The target was a cyclase from an Actinomycetes bacterium.

Target sequence: MITLFIRHGVNDFDSFKKGYDDLKPIRDKLGVLKDAMYTEVGNENNITVTHTFATQELVDNFLTSSELQAAVNDLGVIADSFTAVITEQV

Starting nanobody, numbered sequentially along the chain: QVQLVESGGGLVQPGGSLRLSCAASGFTLRRHFMSWVRQAPGEGFEWVSSITSTGKTGDGDSAKGRFTTSRDDAKNTLYLQMSNLQPEDTGVYYCATAPFAFGRGPDSSWGQGTQVTVSS

In silico complex, binder last:
């Protein structure tokens, strides 16, 4: 099981949350088994999301999807704050 | 120290070709997800292409059919072969360990960029 941890800022949480939720069909198609969203305590504009995949190959497919890349550009992510880490449970 | 250095940019006429290089030091490039990202003047970053540790590539709409991403493991170098260049391809091209066009956070490594100018 591989979990992609993504952290970034947003300008408007409600708009981001709505756009993120609208992308669930694309995430499901790309093999995301489980997703979760968190805000920093005391700062709702600092977002962490997790996406769990069965394999590293599915993570690679997710990250190279032009459909997803195009859709994410419209979510209002603060680019200089974005990080992503590919993890496995120990 | 982790470093990424782009080169190979320049002035080219419409329809022309360029090959960009990204030399990596301080880490093994093959073990990382690598991307080419570009920025036109006054605009945001645009994802151009990526290559995975297994060699799978993904291309943005602007690159599809015209640009090829590859890497040379022996030289620890990432390449972007660009063909049929047009004025809208003008911008600064970066290589990065970021998975998306906007992954410039503190955990990603980015090069200084190389300027590509397509003009008659």
């Amino acid at each position: 099981m591989i979990t992609l941890f993504i952290r970034h800022g947003v300008n408007d949480f409600d708009s981001f949350k709505k756009g993120y939720d609208d992308l669930k069909p694309i995430r499901d198609k790309l093999g995301v088994l489980k997703d979760a969203m968190y805000t920093e305590v005391g700062n709702e504009n600092n977002i962490t999301v997790t996406h769990t995949f069965a394999t590293q190959e599915l993570v690679d497919n997710f990250l190279t999807s032009s459909e997803l890349q195009a859709a994410v550009n419209d979510l209002g992510v603060i680019a200089d704050s974005f990080t992503a880490v590919i993890t496995e449970q120990v | 120290q982790v470093q990424l250095v782009e080169s190979g940019g320049g002035l080219v006429q419409p329809g022309g070709s360029l090959r960009l290089s990204c030399a990596a030091s301080g880490f093994t490039l093959r073990r990382h997800f690598m991307s080419w990202v570009r920025q036109a003047p006054g605009e945001g970053f645009e994802w151009v292409s990526s290559i995975t540790s297994t060699g799978k590539t993904g291309d943005g709409d602007s690159a599809k059919g015209r640009f090829t991403t590859s890497r040379d493991d022996a030289k620890n170098t990432l390449y972007l072969q660009m063909s049929n260049l047009q004025p809208e391809d003008t911008g600064v091209y970066y290589c990065a360990t970021a998975p998306f066009a906007f992954g410039r956070g503190p955990d990603s490594s980015w090069g200084q960029g190389t300027q590509v100018t397509v003009s008659s």

Every structure and binding outcome here was computed, and none was measured.

The first step, Gly58Ser in the binder's CDR2, brought a decline in predicted affinity from the parent, the best design so far. Gly58 had only grazed target Thr64, and with serine the binder could not be placed reliably. The starting design remained the parent.

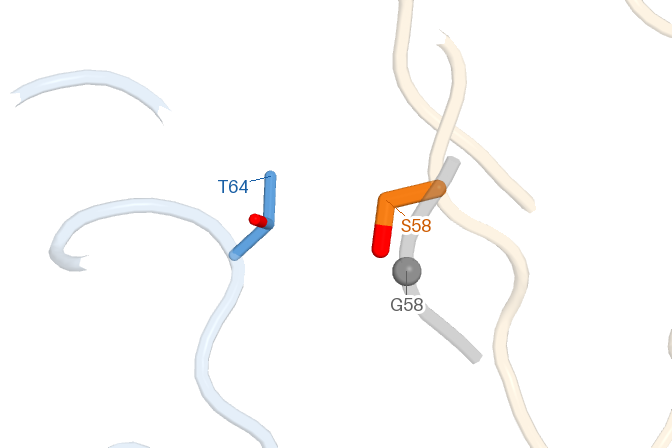
Gly58Ser beside target Thr64, with the old side chain in gray, the new one in orange and target residues in blue. Here and below, any dashes link polar atoms that lie close in one sampled model; the discussion ignores those that don't recur across predictions.

Predicted affinity for the Gly58Asp variant went down, again without a dependable pose. Since a small neutral side chain and an acidic one had both failed, the position probably needed glycine's compactness or backbone freedom.

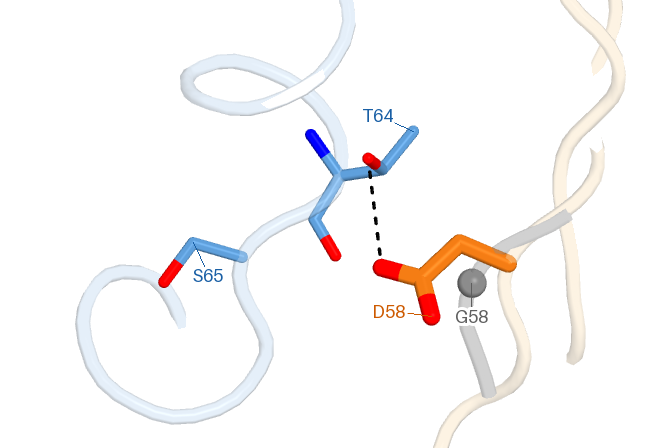
Gly58Asp with target Thr64 and Ser65.

With Gly103Asp in CDR3, the binder was predicted to bind far more readily. The glycine had just brushed target Ala79 and Phe82, whereas aspartate packed against Phe82. Binder Phe100 also reached target Val72, and binder Arg104 gained a backbone hydrogen bond with target Ala79, although binder Phe102 lost its contact there. Replacing a flexible glycine may have steadied the loop in a shape that suited this surface. The variant became the parent.

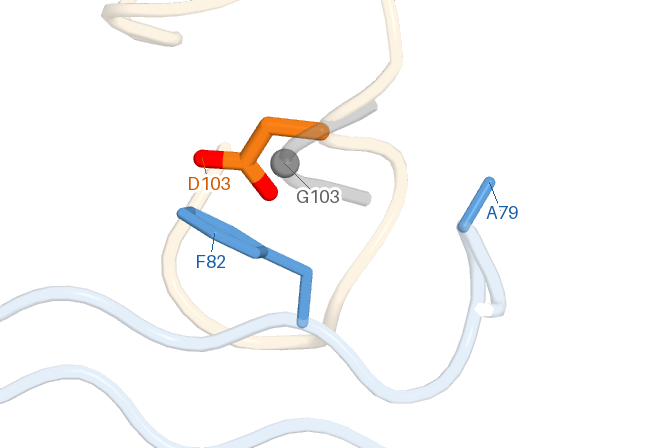
Gly103Asp with target Ala79 and Phe82.

Asp107Leu, further along CDR3, caused a large decline in computed affinity. Aspartate had rested on Thr83 in a target strand, while leucine made only glancing contact with target Asp80. Binder Pro106 also left Thr83, and hydrogen bonds disappeared between binder Arg104 and target Ala79 and between binder Lys64 and target Ser66. Trading the carboxylate for a hydrocarbon seemed to unsettle the wider interface, and Asp107 stayed.

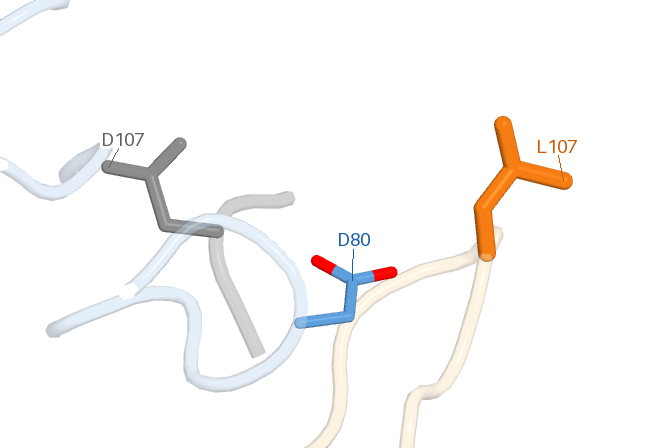
Asp107Leu with target Asp80, the old binder laid onto the new pose.

Predicted affinity for Phe33Leu in CDR1 went up. Phenylalanine had lain against Leu63 and Thr64 on a target helix; leucine kept only Leu63, and binder Asp107 loosened from target Thr83. These losses did not explain the gain, though a smaller aliphatic side chain may have fitted against Leu63 more comfortably. The change was carried forward alongside Gly103Asp.

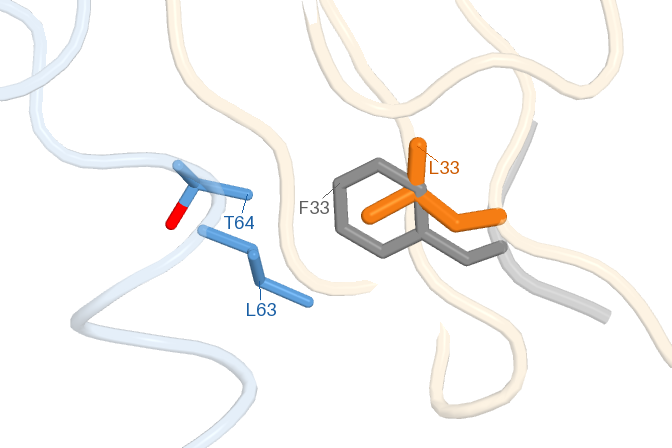
Phe33Leu with target Leu63 and Thr64.

With Phe102Leu in CDR3, the binder was expected to bind much less readily. The ring had covered a hydrophobic patch of target Val72, Val77 and Phe82. Leucine held the latter two and added Ala79, but both it and binder Phe100 lost Val72. Binder Thr52 and Lys56 also let go of target Asp60. New contacts from binder Pro99 to target Leu63 and from binder Asp103 to target Thr83 did not compensate. Leucine was probably too small to span the patch, and the parent stood.

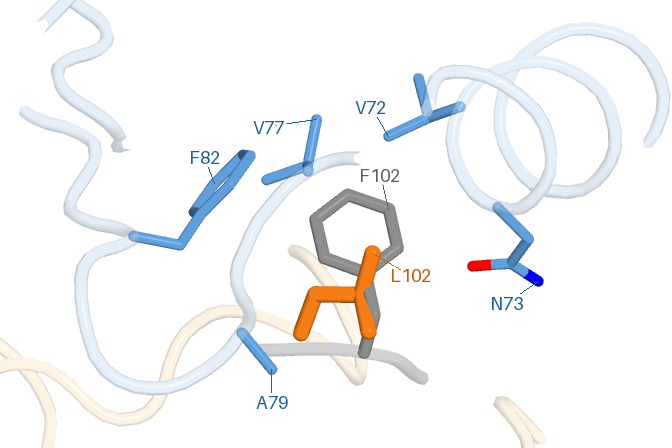
Phe102Leu with target Val72, Val77, Ala79 and Phe82.

Gly105Trp in CDR3 produced a steep decline in modelled affinity and was dropped. Glycine had formed a backbone hydrogen bond with target Ala79, whereas tryptophan found no lasting contact. Binder Ala98 and Pro99 gained packing around target Phe82, but binder Phe100, Phe102 and Lys64 lost target Leu63, Val72 and Ser66, respectively. The loop had presumably rearranged to accommodate the indole.

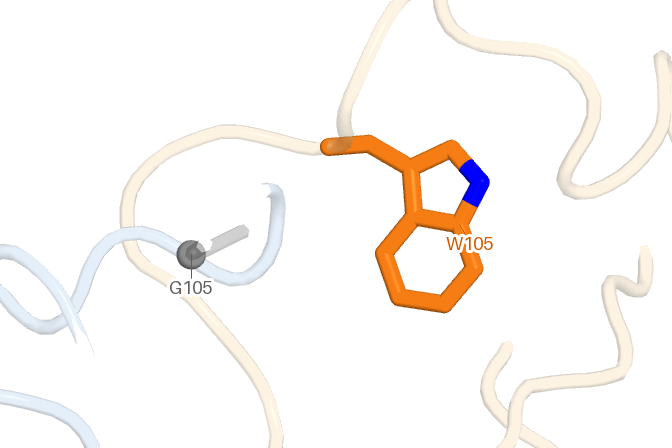
Gly105Trp with the old binder laid onto the new pose and no target residue near enough to draw.

Predicted affinity for the Asp103Tyr variant fell sharply. Aspartate had sat against target Phe82, and tyrosine gave no trustworthy pose from which to read contacts. An aromatic neighbour on the target apparently did not make this a place for another ring. The parent kept Asp103.

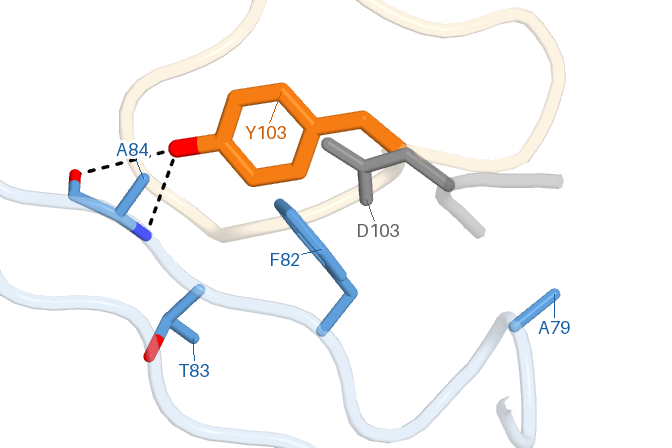
Asp103Tyr with target Ala79, Phe82, Thr83 and Ala84.

Carrying Asp107Asn, the binder was predicted to bind far less readily. Asparagine packed against target Thr83, which the parent's aspartate only skimmed, yet binder Thr52 and Thr54 both lost their hydrogen bonds to target Asp60. The amide preserved aspartate's size but, like leucine, removed its charge, suggesting that the charge mattered more than local packing. The change was discarded.

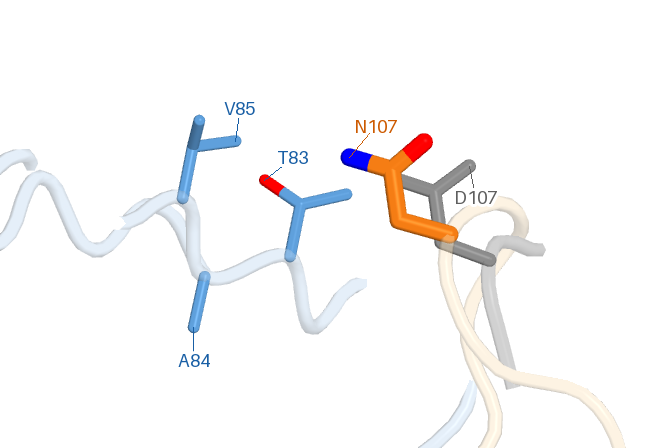
Asp107Asn with target Thr83, Ala84 and Val85.

Thr52Tyr in CDR2 led to a large decline in predicted affinity. Threonine had both packed against and hydrogen bonded to Asp60 on the target helix, and with tyrosine no convincing pose emerged. Tyrosine also offered a hydroxyl, but probably held it too far out, on too bulky a ring. Thr52 was retained.

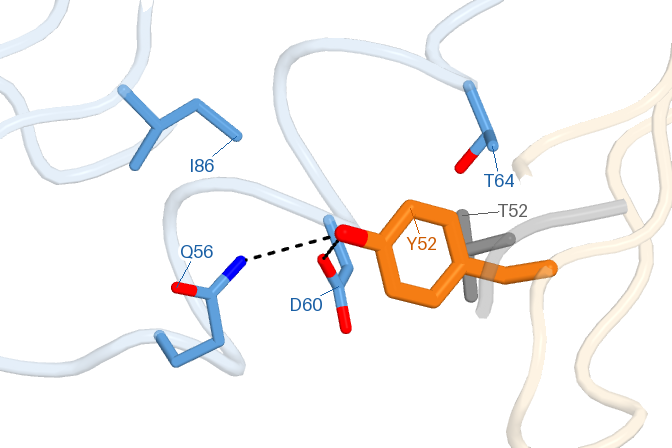
Thr52Tyr with target Gln56, Asp60, Thr64 and Ile86.

Computed affinity for Arg104Glu in CDR3 dropped steeply. Arginine had lain against target Ala79 and bonded to it backbone to backbone. The pose shifted, with glutamate instead hydrogen bonding to target Asn11 and touching Ile78. Binder Ala98 and Pro99 met target Phe82 as binder Phe100 left it, while binder Phe102 lost target Val72 and binder Thr52 lost its bond to target Asp60. The charge reversal may have favored a poorer docking arrangement, and it was not kept.

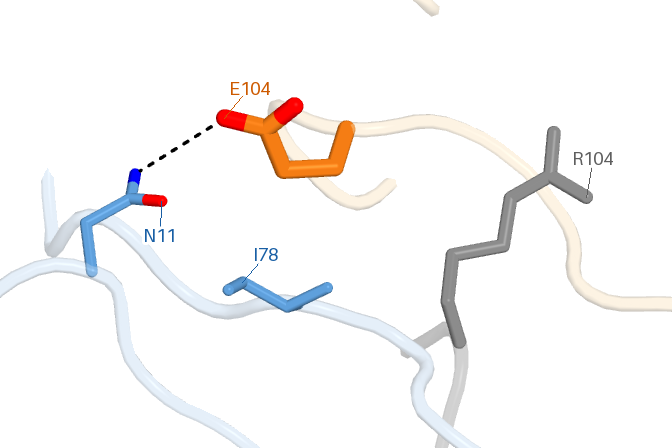
Arg104Glu with target Asn11 and Ile78, the old binder laid onto the new pose.

With Gly105Asn, the binder was expected to bind much less readily. Glycine's backbone bond to target Ala79 gave way to a pose too uncertain to interpret. Taken with tryptophan, this suggested that even a modest side chain was unwelcome, perhaps because the loop needed backbone angles most accessible to glycine. The parent was unchanged.

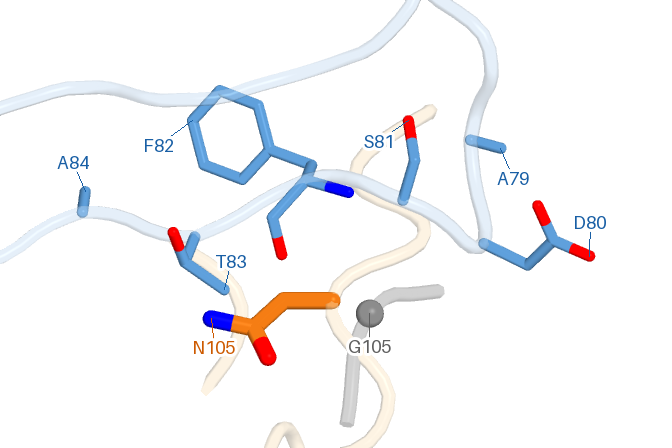
Gly105Asn laid onto the earlier design's pose, with target residues Ala79 through Ala84.

Arg104Lys gave a decline in modelled affinity, though a smaller one than glutamate had. Lysine preserved the positive charge, the packing on target Ala79 and the backbone bond. Over in CDR2, however, binder Thr52, Thr54 and Lys56 lost their bonds or packing to target Asp60, a distant effect that the local contacts did not explain. Charge seemed to be only part of arginine's contribution, and Arg104 stayed.

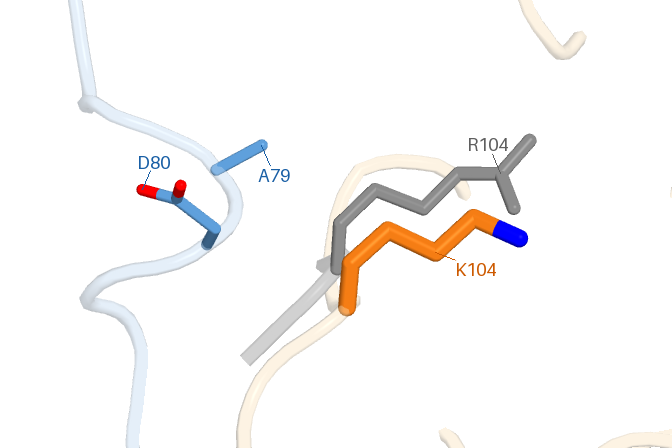
Arg104Lys with target Ala79 and Asp80.

Predicted affinity for the Phe102Ser variant went far down. Where phenylalanine had bridged target Val72, Val77 and Phe82, serine yielded no reliable placement. This agreed with the leucine result in pointing to a need for a large hydrophobic side chain, and the parent kept its ring.

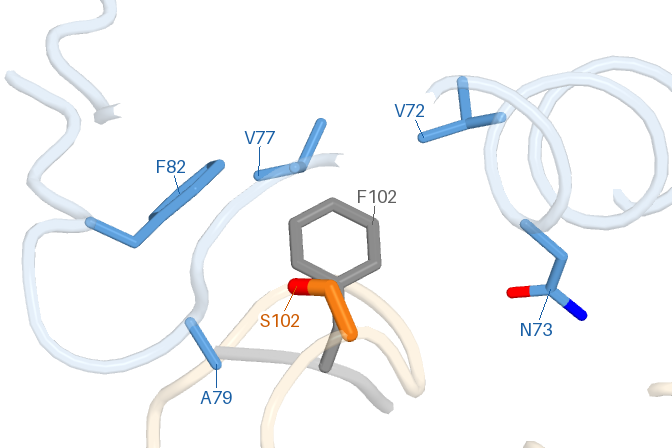
Phe102Ser with target Val72, Val77, Ala79 and Phe82.

With Asp103Glu, the binder was predicted to bind far less readily. Glutamate still lay against target Phe82 and binder Phe102 regained target Ala79, while binder Thr52 lost its hydrogen bond to target Asp60. Such modest differences hardly accounted for the size of the drop. With glycine, tyrosine and glutamate all inferior, the position appeared to need a short acidic side chain, and aspartate remained.

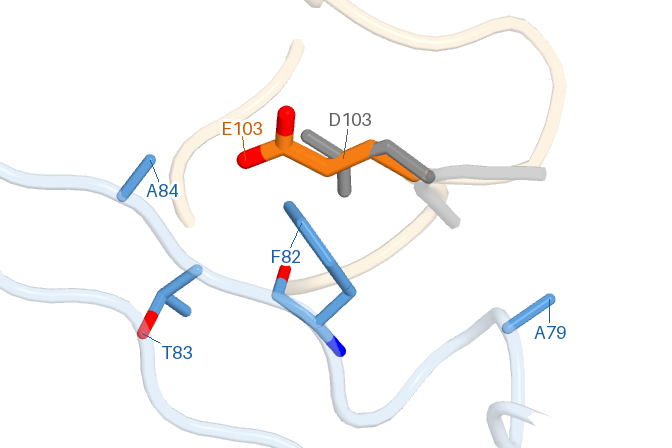
Asp103Glu with target Ala79, Phe82, Thr83 and Ala84.

Pro99Met in CDR3 brought an improvement in predicted affinity over the parent. Proline's contribution had been a backbone hydrogen bond to target Gln69. Methionine kept that bond and reached target Leu4, Leu63, Ala84 and Ile86, although binder Phe100 gave up Leu63. The long, flexible side chain probably filled a hydrophobic recess between the target's helix and strands that proline could not. The change was kept.

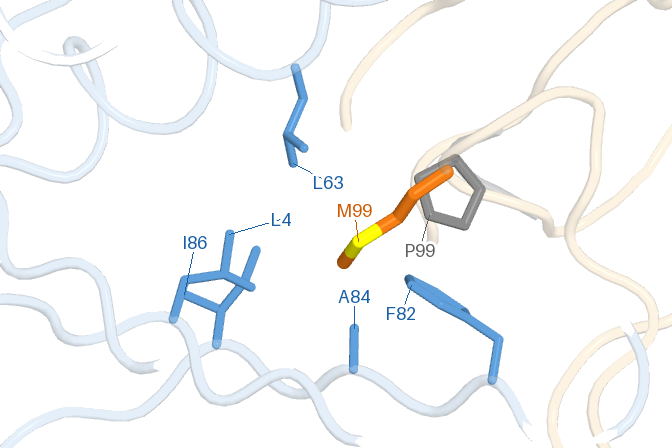
Pro99Met with target Leu4, Leu63, Phe82, Ala84 and Ile86.

The best design combined Phe33Leu, Pro99Met and Gly103Asp. Its interface was modelled with confidence, and it was predicted to bind far better than the starting nanobody.

Final sequence: QVQLVESGGGLVQPGGSLRLSCAASGFTLRRHLMSWVRQAPGEGFEWVSSITSTGKTGDGDSAKGRFTTSRDDAKNTLYLQMSNLQPEDTGVYYCATAMFAFDRGPDSSWGQGTQVTVSS

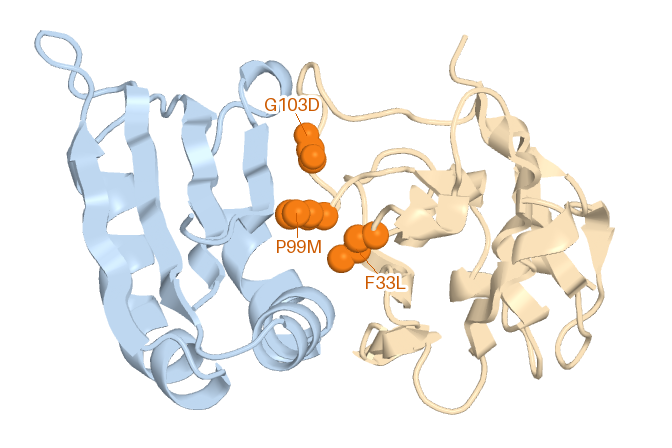
The whole final complex, with the target in pale blue, the binder in pale orange and side chains that differ from the start as orange spheres.

The predictions favored a binder that covered two hydrophobic areas of the target. Around target Leu63, that meant leucine at binder position 33 and a long nonpolar methionine at 99, extending to target Leu4, Ala84 and Ile86. Over target Val72, Val77 and Phe82, it meant a large aromatic side chain at binder position 102, with Phe100 alongside. The rest of CDR3 did best with a short acid at 103, arginine at 104 and glycine at 105, the latter two bonding through their backbones to target Ala79, and with aspartate at 107.

Polar contacts completed the interface: the short hydroxyl side chains of binder Thr52 and Thr54 bonded to target Asp60, and framework Asp61 and Lys64 to target Ser66, beside the packing of binder Trp47. The predictions argued against adding side chains at binder Gly58 or Gly105, enlarging 52 or 103, shrinking 102, neutralizing 107 or replacing Arg104. Even conservative swaps in CDR3 fared poorly, often with a weaker hold of CDR2 on target Asp60.